# Side-chain swaps in a nanobody against a small peptidoglycan-associated lipoprotein

The target is a small peptidoglycan-associated lipoprotein from Bacillaceae.

Target sequence: MKGLPLLFIASLLFITSSCNHVDSKKDLNIDQNIKQLIFFTDDQAYEQEVSYYDAIIELKKDFPIDIKNMKIITAKNARKYYDQFDIDRCPAILLVYNDQILVKVKGEATKEQIVAPINSALEKK

Starting nanobody, numbered sequentially along its chain: EVQLLESGGGEVQPGGSLRLSCAASGFTVSGDDMSWYRQAPGKQREWVSVITTSGKTWYAESVKGRFTISRDNAKNTLYLQMSSLRAEDTAVYYCAKSSGWVTGNEPEYWGQGTLVTVKP

Computed backbone of the complex, before any changes:
Amino acid sequence: MKGLPLLFIASLLFITSSCNHVDSKKDLNIDQNIKQLIFFTDDQAYEQEVSYYDAIIELKKDFPIDIKNMKIITAKNARKYYDQFDIDRCPAILLVYNDQILVKVKGEATKEQIVAPINSALEKK
Amino acid sequence: EVQLLESGGGEVQPGGSLRLSCAASGFTVSGDDMSWYRQAPGKQREWVSVITTSGKTWYAESVKGRFTISRDNAKNTLYLQMSSLRAEDTAVYYCAKSSGWVTGNEPEYWGQGTLVTVKP
């Protein structure tokens, strides 16, 4: 009887650990060998995200492949990635490579504040 | 230790010009994206300009055609040449450094600022 509580506690710890962890990198299917753009957007609040859309249009001029390959995550699905990418709301745009965040722009920003760091990071090898 | 020291602020008349300097130490100005920000009285700090490691430049719409960002790698100094100054350009101007690969609208290092006053 006295050994049963310890085994029960150990079993609960394993169960809770398995149930609470989601590997969002597998869900997003990110190729770690490329620089990946990810845009977290709230499709119910487009007017608050105009600068992000304008930045994407501008970046497409010089980086059409990177924009074509951009992953778009809407607000319904975005909350499960917030902790992984250290964001707390839409809009946000990230450039990731080899498990590192190269660029993160979140919240209110001008088109130029979005374009400049992404352009700089995409120009580097 | 990263340090940024702005200078060159002062009073000018509308239509005048000033050149701001930002002396950097603890890193090489060509190795990171370098920015200018400004904060007018009672306003939030706003982005003004950036020069990237490749030398490309970007400007806020409100200053395009009037301001020029540049750097002198030999002096390890960032510059902001301001021309055709207007009353709305009155602000404390800050030099800022990105933190390598994690940057955007949240620079890691800031200078103390230099005041620019455009007299009415």

All structures and binding outcomes described here are computational predictions, and none has been measured.

## 1. Positions 52 and 98

Carrying tyrosine in place of Thr52 and histidine in place of Ser98, the binder is predicted to bind less well than the starting design. In the original, Thr52 of CDR2 rests against target Ser120, while Ser98 of CDR3 has no steady partner. The mutant cannot be placed reliably on the target, and neither swap can be blamed separately.

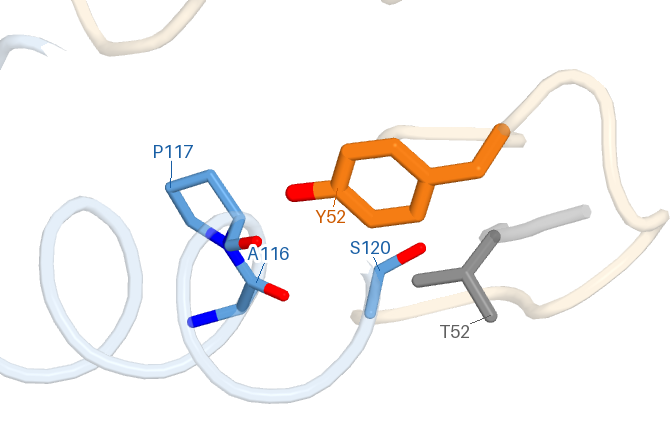
Tyrosine in place of Thr52 near target Ala116, Pro117 and Ser120, with the old side chain gray, the new one orange and target residues blue. Only one of the repeated predictions is pictured each time, with dashes for its possible hydrogen bonds; the discussion ignores those that don't recur across predictions.

## 2. Positions 29 and 58

For phenylalanine in place of Val29 with tyrosine in place of Trp58, the computation gives tighter binding. Position 29, in CDR1, makes no lasting contact in either form. In CDR2, Trp58 lies against target Val115, Ala116 and Asn119; tyrosine keeps the first two and trades Asn119 for Glu112. The smaller ring may fit this helix better, although an indirect contribution from Phe29 is possible. This mutant becomes the current lead.

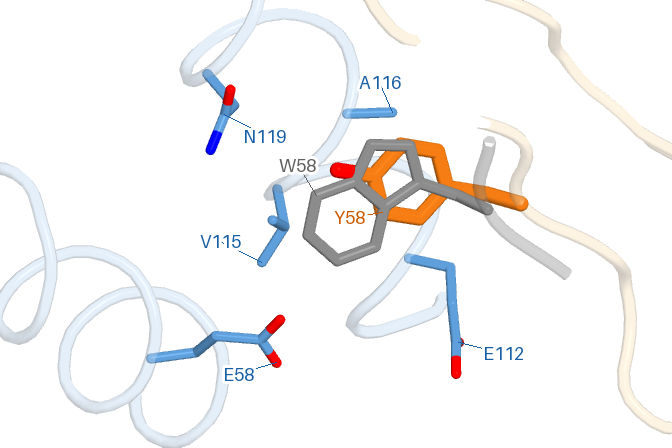
Tyrosine in place of Trp58, with target Glu112, Val115, Ala116 and Asn119.

## 3. Position 52

If the binder takes tyrosine in place of Thr52 alone, its complex is expected to form far less readily than that of the current lead. Threonine sits against target Ser120, whereas the mutant has no convincing bound arrangement. A bulky ring is probably hard to accommodate so close to the helix.

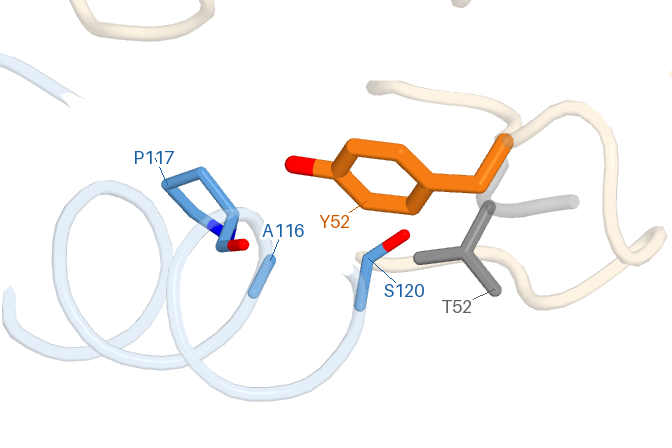
Tyrosine in place of Thr52, beside target Ala116, Pro117 and Ser120.

## 4. Positions 52 and 103

The next mutant has tyrosine in place of Thr52 and arginine in place of Thr103, and its predicted binding is weaker than the current lead's. Tyr52 extends beyond target Ser120 to Pro117 and Ala116, hydrogen bonding to the latter's backbone. Where Thr103 only grazes target Leu102 and Lys104, Arg103 pairs with their backbones and reaches Pro117 and Ser120, though near the like charge of Lys124.

Elsewhere, binder Asp33 and Ser54 lose their hydrogen bonds to target Ser120 and Glu123, and binder Tyr58 leaves target Val115. These losses appear to outweigh the gains.

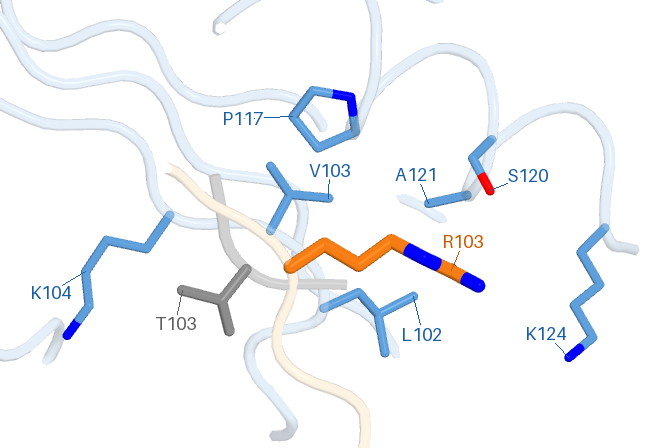
Arginine in place of Thr103, with target Leu102, Lys104, Pro117, Ser120 and Lys124.

## 5. Positions 31 and 52

With aspartate in place of Gly31 and tyrosine in place of Thr52, the binder forms a modelled interaction much weaker than the current lead's. Beforehand, Gly31 brushes target Lys124 and Thr52 meets target Ser120; afterwards, no dependable complex emerges. Tyrosine alone behaves similarly, so this says little about aspartate.

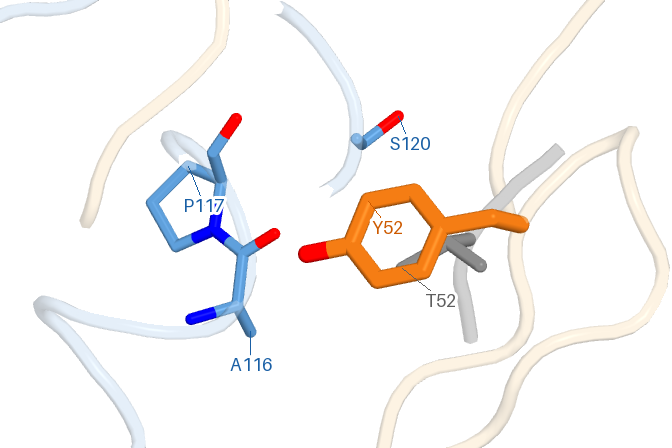
Tyrosine in place of Thr52, shown with target Ala116, Pro117 and Ser120.

## 6. Positions 31 and 98

Carrying aspartate in place of Gly31 and threonine in place of Ser98, the binder is impaired in predicted binding relative to the current lead. Position 31 turns its faint contact with target Lys124 into a backbone hydrogen bond, and position 98 still has no steady partner. The contacts do not explain the decline.

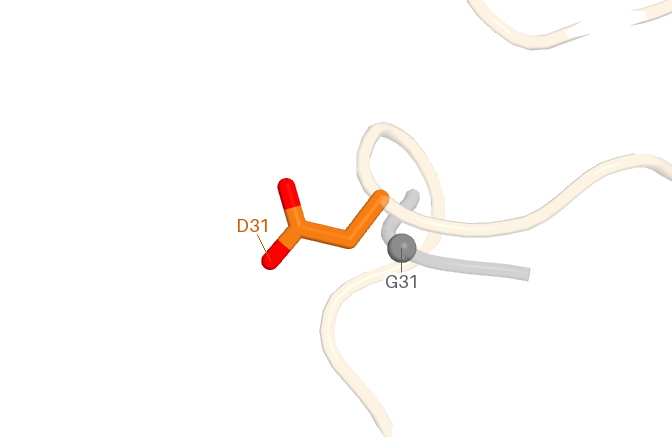
Aspartate in place of Gly31, with no target residue close enough to draw.

## 7. Positions 58 and 106

Computed binding for leucine in place of Tyr58 with tryptophan in place of Glu106 is far weaker. In the current lead, Tyr58 covers target Glu112, Val115 and Ala116, and binder Glu106 lightly touches target Lys106. The mutant's position on the target is uncertain. Losing either a flat aromatic surface or an acid near a lysine could be responsible.

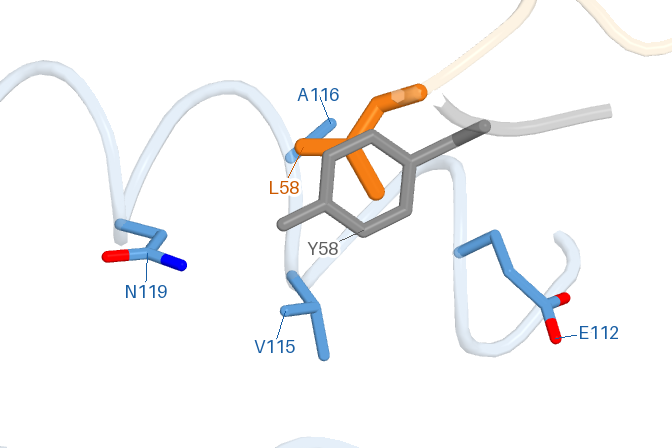
Leucine in place of Tyr58, with target Glu112, Val115, Ala116 and Asn119.

## 8. Positions 54 and 102

If the binder receives tyrosine in place of Ser54 and lysine in place of Val102, the complex is predicted to form less readily. Ser54 hydrogen bonds to target Glu123; tyrosine bonds to that residue's backbone and leans on Glu123 and Lys124. Binder Val102 rests on target Pro117, whereas lysine merely skims target Lys104. Exchanging a nonpolar contact for a positive charge near another lysine may be the cost.

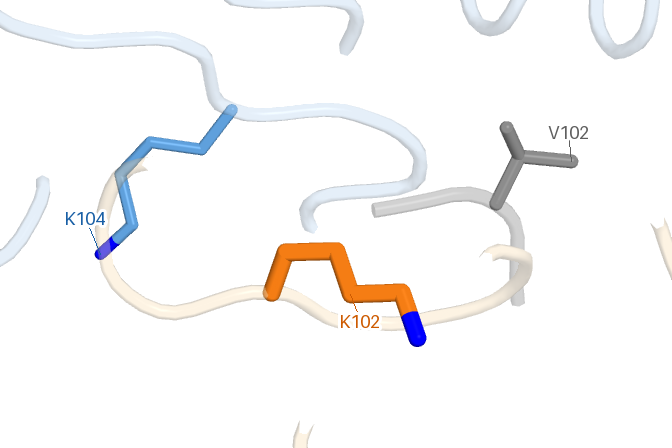
Lysine in place of Val102 near target Lys104, with the old binder laid onto the new pose.

## 9. Positions 32 and 98

This mutant combines serine in place of Asp32 with threonine in place of Ser98, and its computed binding is weaker than the current lead's. Neither position steadily engages the target before or after, so direct contacts offer no explanation.

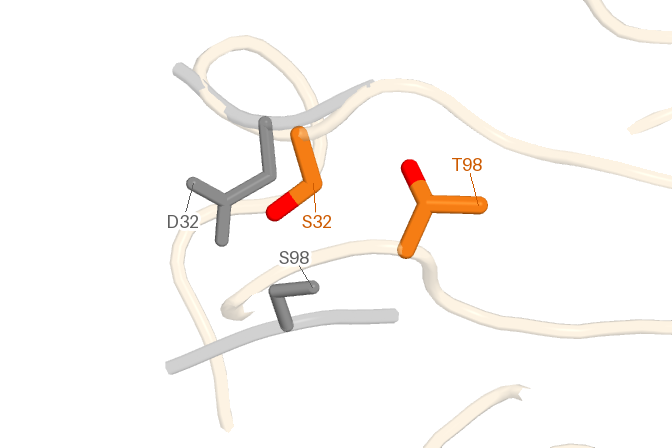
Serine in place of Asp32 and threonine in place of Ser98, with no target residue near enough to draw.

## 10. Position 101

With glycine in place of Trp101, the binder forms a predicted interaction stronger than the current lead's. Tryptophan lies against target Leu102, while glycine scarcely reaches Ile101 and Leu102. However, the neighbouring binder Val102 gains packing against target Ile101. Removing the large ring and freeing the backbone may let CDR3 settle along the target strand. This mutant becomes the current lead, retaining Phe29 and Tyr58.

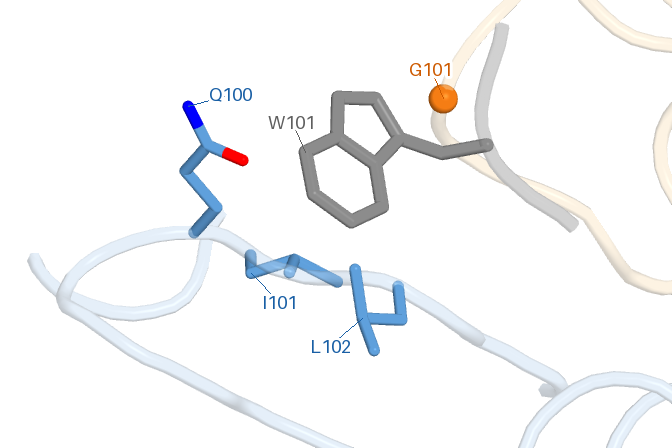
Glycine in place of Trp101, with target Gln100, Ile101 and Leu102.

## 11. Positions 104 and 106

Carrying histidine in place of Gly104 and lysine in place of Glu106, the binder is expected to bind less well than the current lead. Histidine replaces glycine's marginal contacts with packing against target Val103 and Pro117 and a backbone bond to Lys104. Yet binder Thr103 loses the backbone bonds it makes in the lead with target Leu102 and Lys104. The charge reversal also removes binder Glu106's salt bridge with target Lys106. Either loss could account for the result.

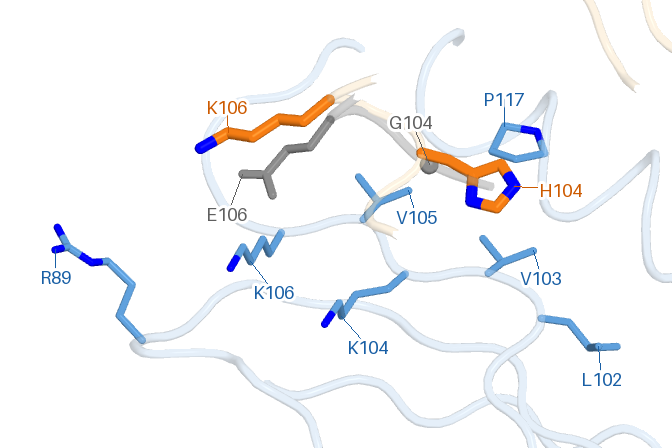
Histidine in place of Gly104 and lysine in place of Glu106, with target Leu102 through Lys106 and Pro117.

## 12. Position 52

For tyrosine in place of Thr52, now in the binder containing Gly101, the computation gives much weaker binding. Threonine's contact with target Ser120 gives way to a complex that cannot be modelled with confidence. The altered CDR3 apparently makes the ring no easier to accommodate.

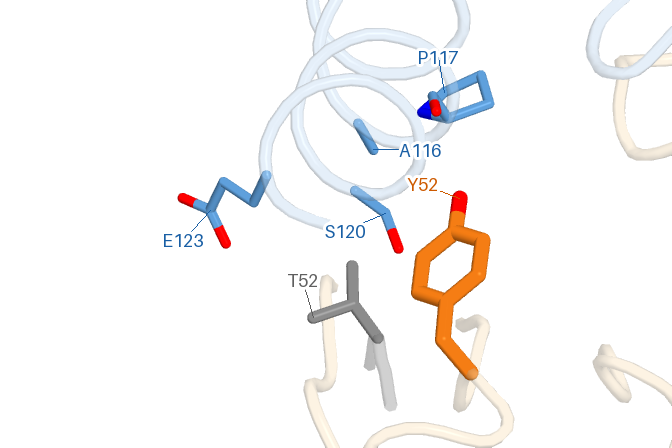
Tyrosine in place of Thr52, with target Ala116, Pro117, Ser120 and Glu123.

## 13. Positions 54 and 103

If the binder takes lysine in place of Ser54 and isoleucine in place of Thr103, its complex is expected to form far less readily. Despite its complementary charge, Lys54 hardly reaches target Glu123, and serine's hydrogen bond disappears. Ile103 preserves the backbone pairing with target Leu102 and Lys104 and adds contact with Pro117, but binder Val102 no longer packs against target Ile101. The added contact seemingly cannot offset these losses.

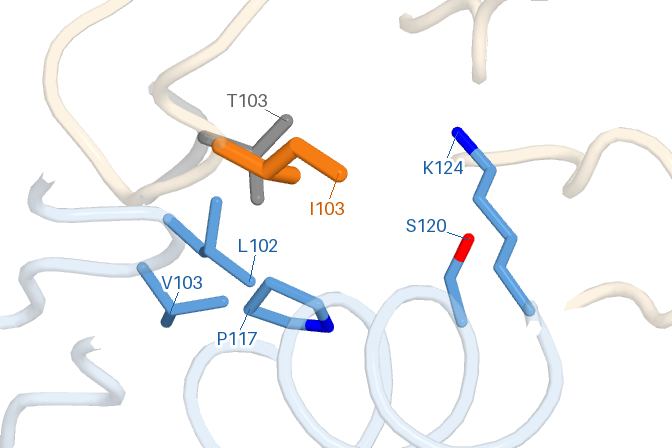
Isoleucine in place of Thr103, with target Leu102, Val103, Pro117 and Ser120.

## 14. Positions 102 and 105

Here the mutant has threonine in place of Val102 and aspartate in place of Asn105, and its predicted binding is far weaker than the current lead's. Val102 had covered target Ile101, while Asn105 lay against target Val105 and bonded to the backbones of Lys106 and Glu108. No trustworthy complex is obtained for the mutant. Both swaps preserve shape, which suggests a chemical cause: threonine adds polarity at a hydrophobic contact, and aspartate lacks the amide's hydrogen bond donor.

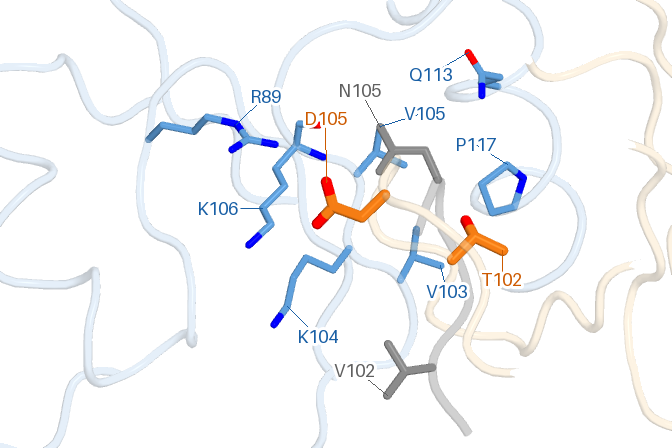
Aspartate in place of Asn105 and threonine in place of Val102, laid onto the earlier design's pose, with target Val103 through Lys106 and Pro117.

## 15. Positions 31 and 103

With aspartate in place of Gly31 and arginine in place of Thr103, the binder forms a modelled interaction stronger than the current lead's. Asp31 converts a glancing contact with target Lys124 into a backbone hydrogen bond. Arg103 keeps threonine's backbone pairing with target Leu102 and Lys104, adds packing against Pro117, Ser120 and Ala121, and hydrogen bonds to Ser120.

Arginine's length lets it span strand and helix, which may compensate for the nearby positive charge of target Lys124. Each swap appears earlier in a poorer mutant with a different partner, and neither is tested alone. Both are kept.

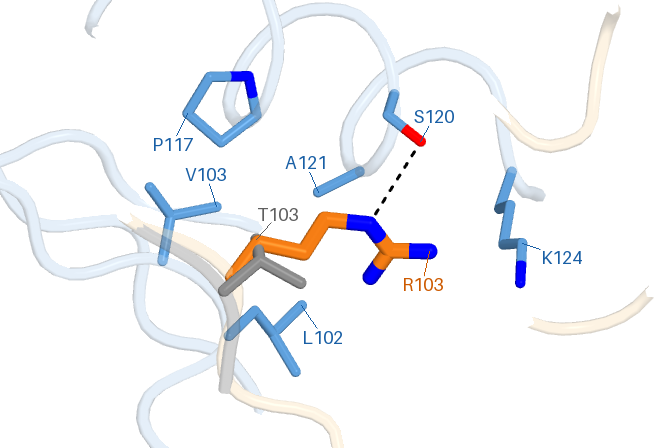
Arginine in place of Thr103, with target Leu102, Pro117, Ser120, Ala121 and Lys124.

## The resulting design and the target's preferences

Mutant 15 is the best overall and is predicted to bind far better than the starting nanobody. It carries Phe29, Asp31, Tyr58, Gly101 and Arg103.

Final sequence: EVQLLESGGGEVQPGGSLRLSCAASGFTFSDDDMSWYRQAPGKQREWVSVITTSGKTYYAESVKGRFTISRDNAKNTLYLQMSSLRAEDTAVYYCAKSSGGVRGNEPEYWGQGTLVTVKP

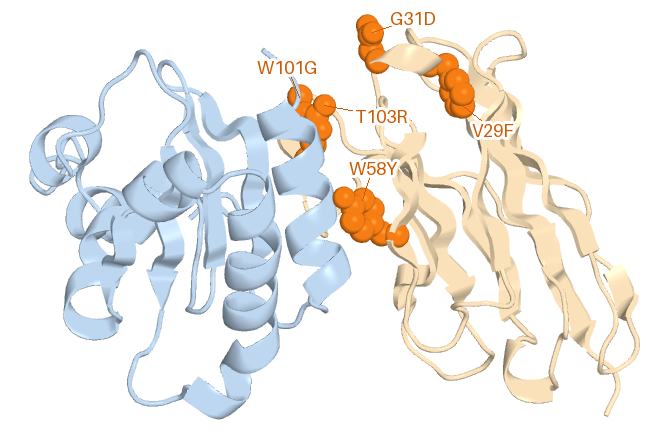
The whole final complex, with the target pale blue, the binder pale orange and side chains that differ from the start as orange spheres.

The predictions favor a binder that holds both the target's terminal helix and the adjacent strand. Along the helix, they favor compact Thr52 against target Ser120, short polar Ser54 at Glu123, and aromatic Tyr58 over Val115 and Ala116. Binder Asp31 reaches target Lys124 just beyond. Other contacts persist without being tested by swaps: binder Asp33 bonds to target Ser120, binder Trp47 covers target Glu112 and Gln113, and binder Lys56 and Lys64 form salt bridges with target Glu123 and Glu112, respectively.

Along the strand, the favored CDR3 has glycine at 101, hydrophobic valine at 102 and an amide at 105. Arginine at 103 pairs with the strand through its backbone while its side chain reaches the helix.

The clearest thing to avoid is tyrosine at binder position 52. With less certainty, since the swaps come in pairs, the predictions also disfavor long or bulky residues at 54, leucine at 58, polar or charged residues at 102, histidine at 104, aspartate at 105, and replacement of Asp32, Ser98 or Glu106. Overall, they favor new contacts that leave the existing hydrogen bonds to helix and strand in place.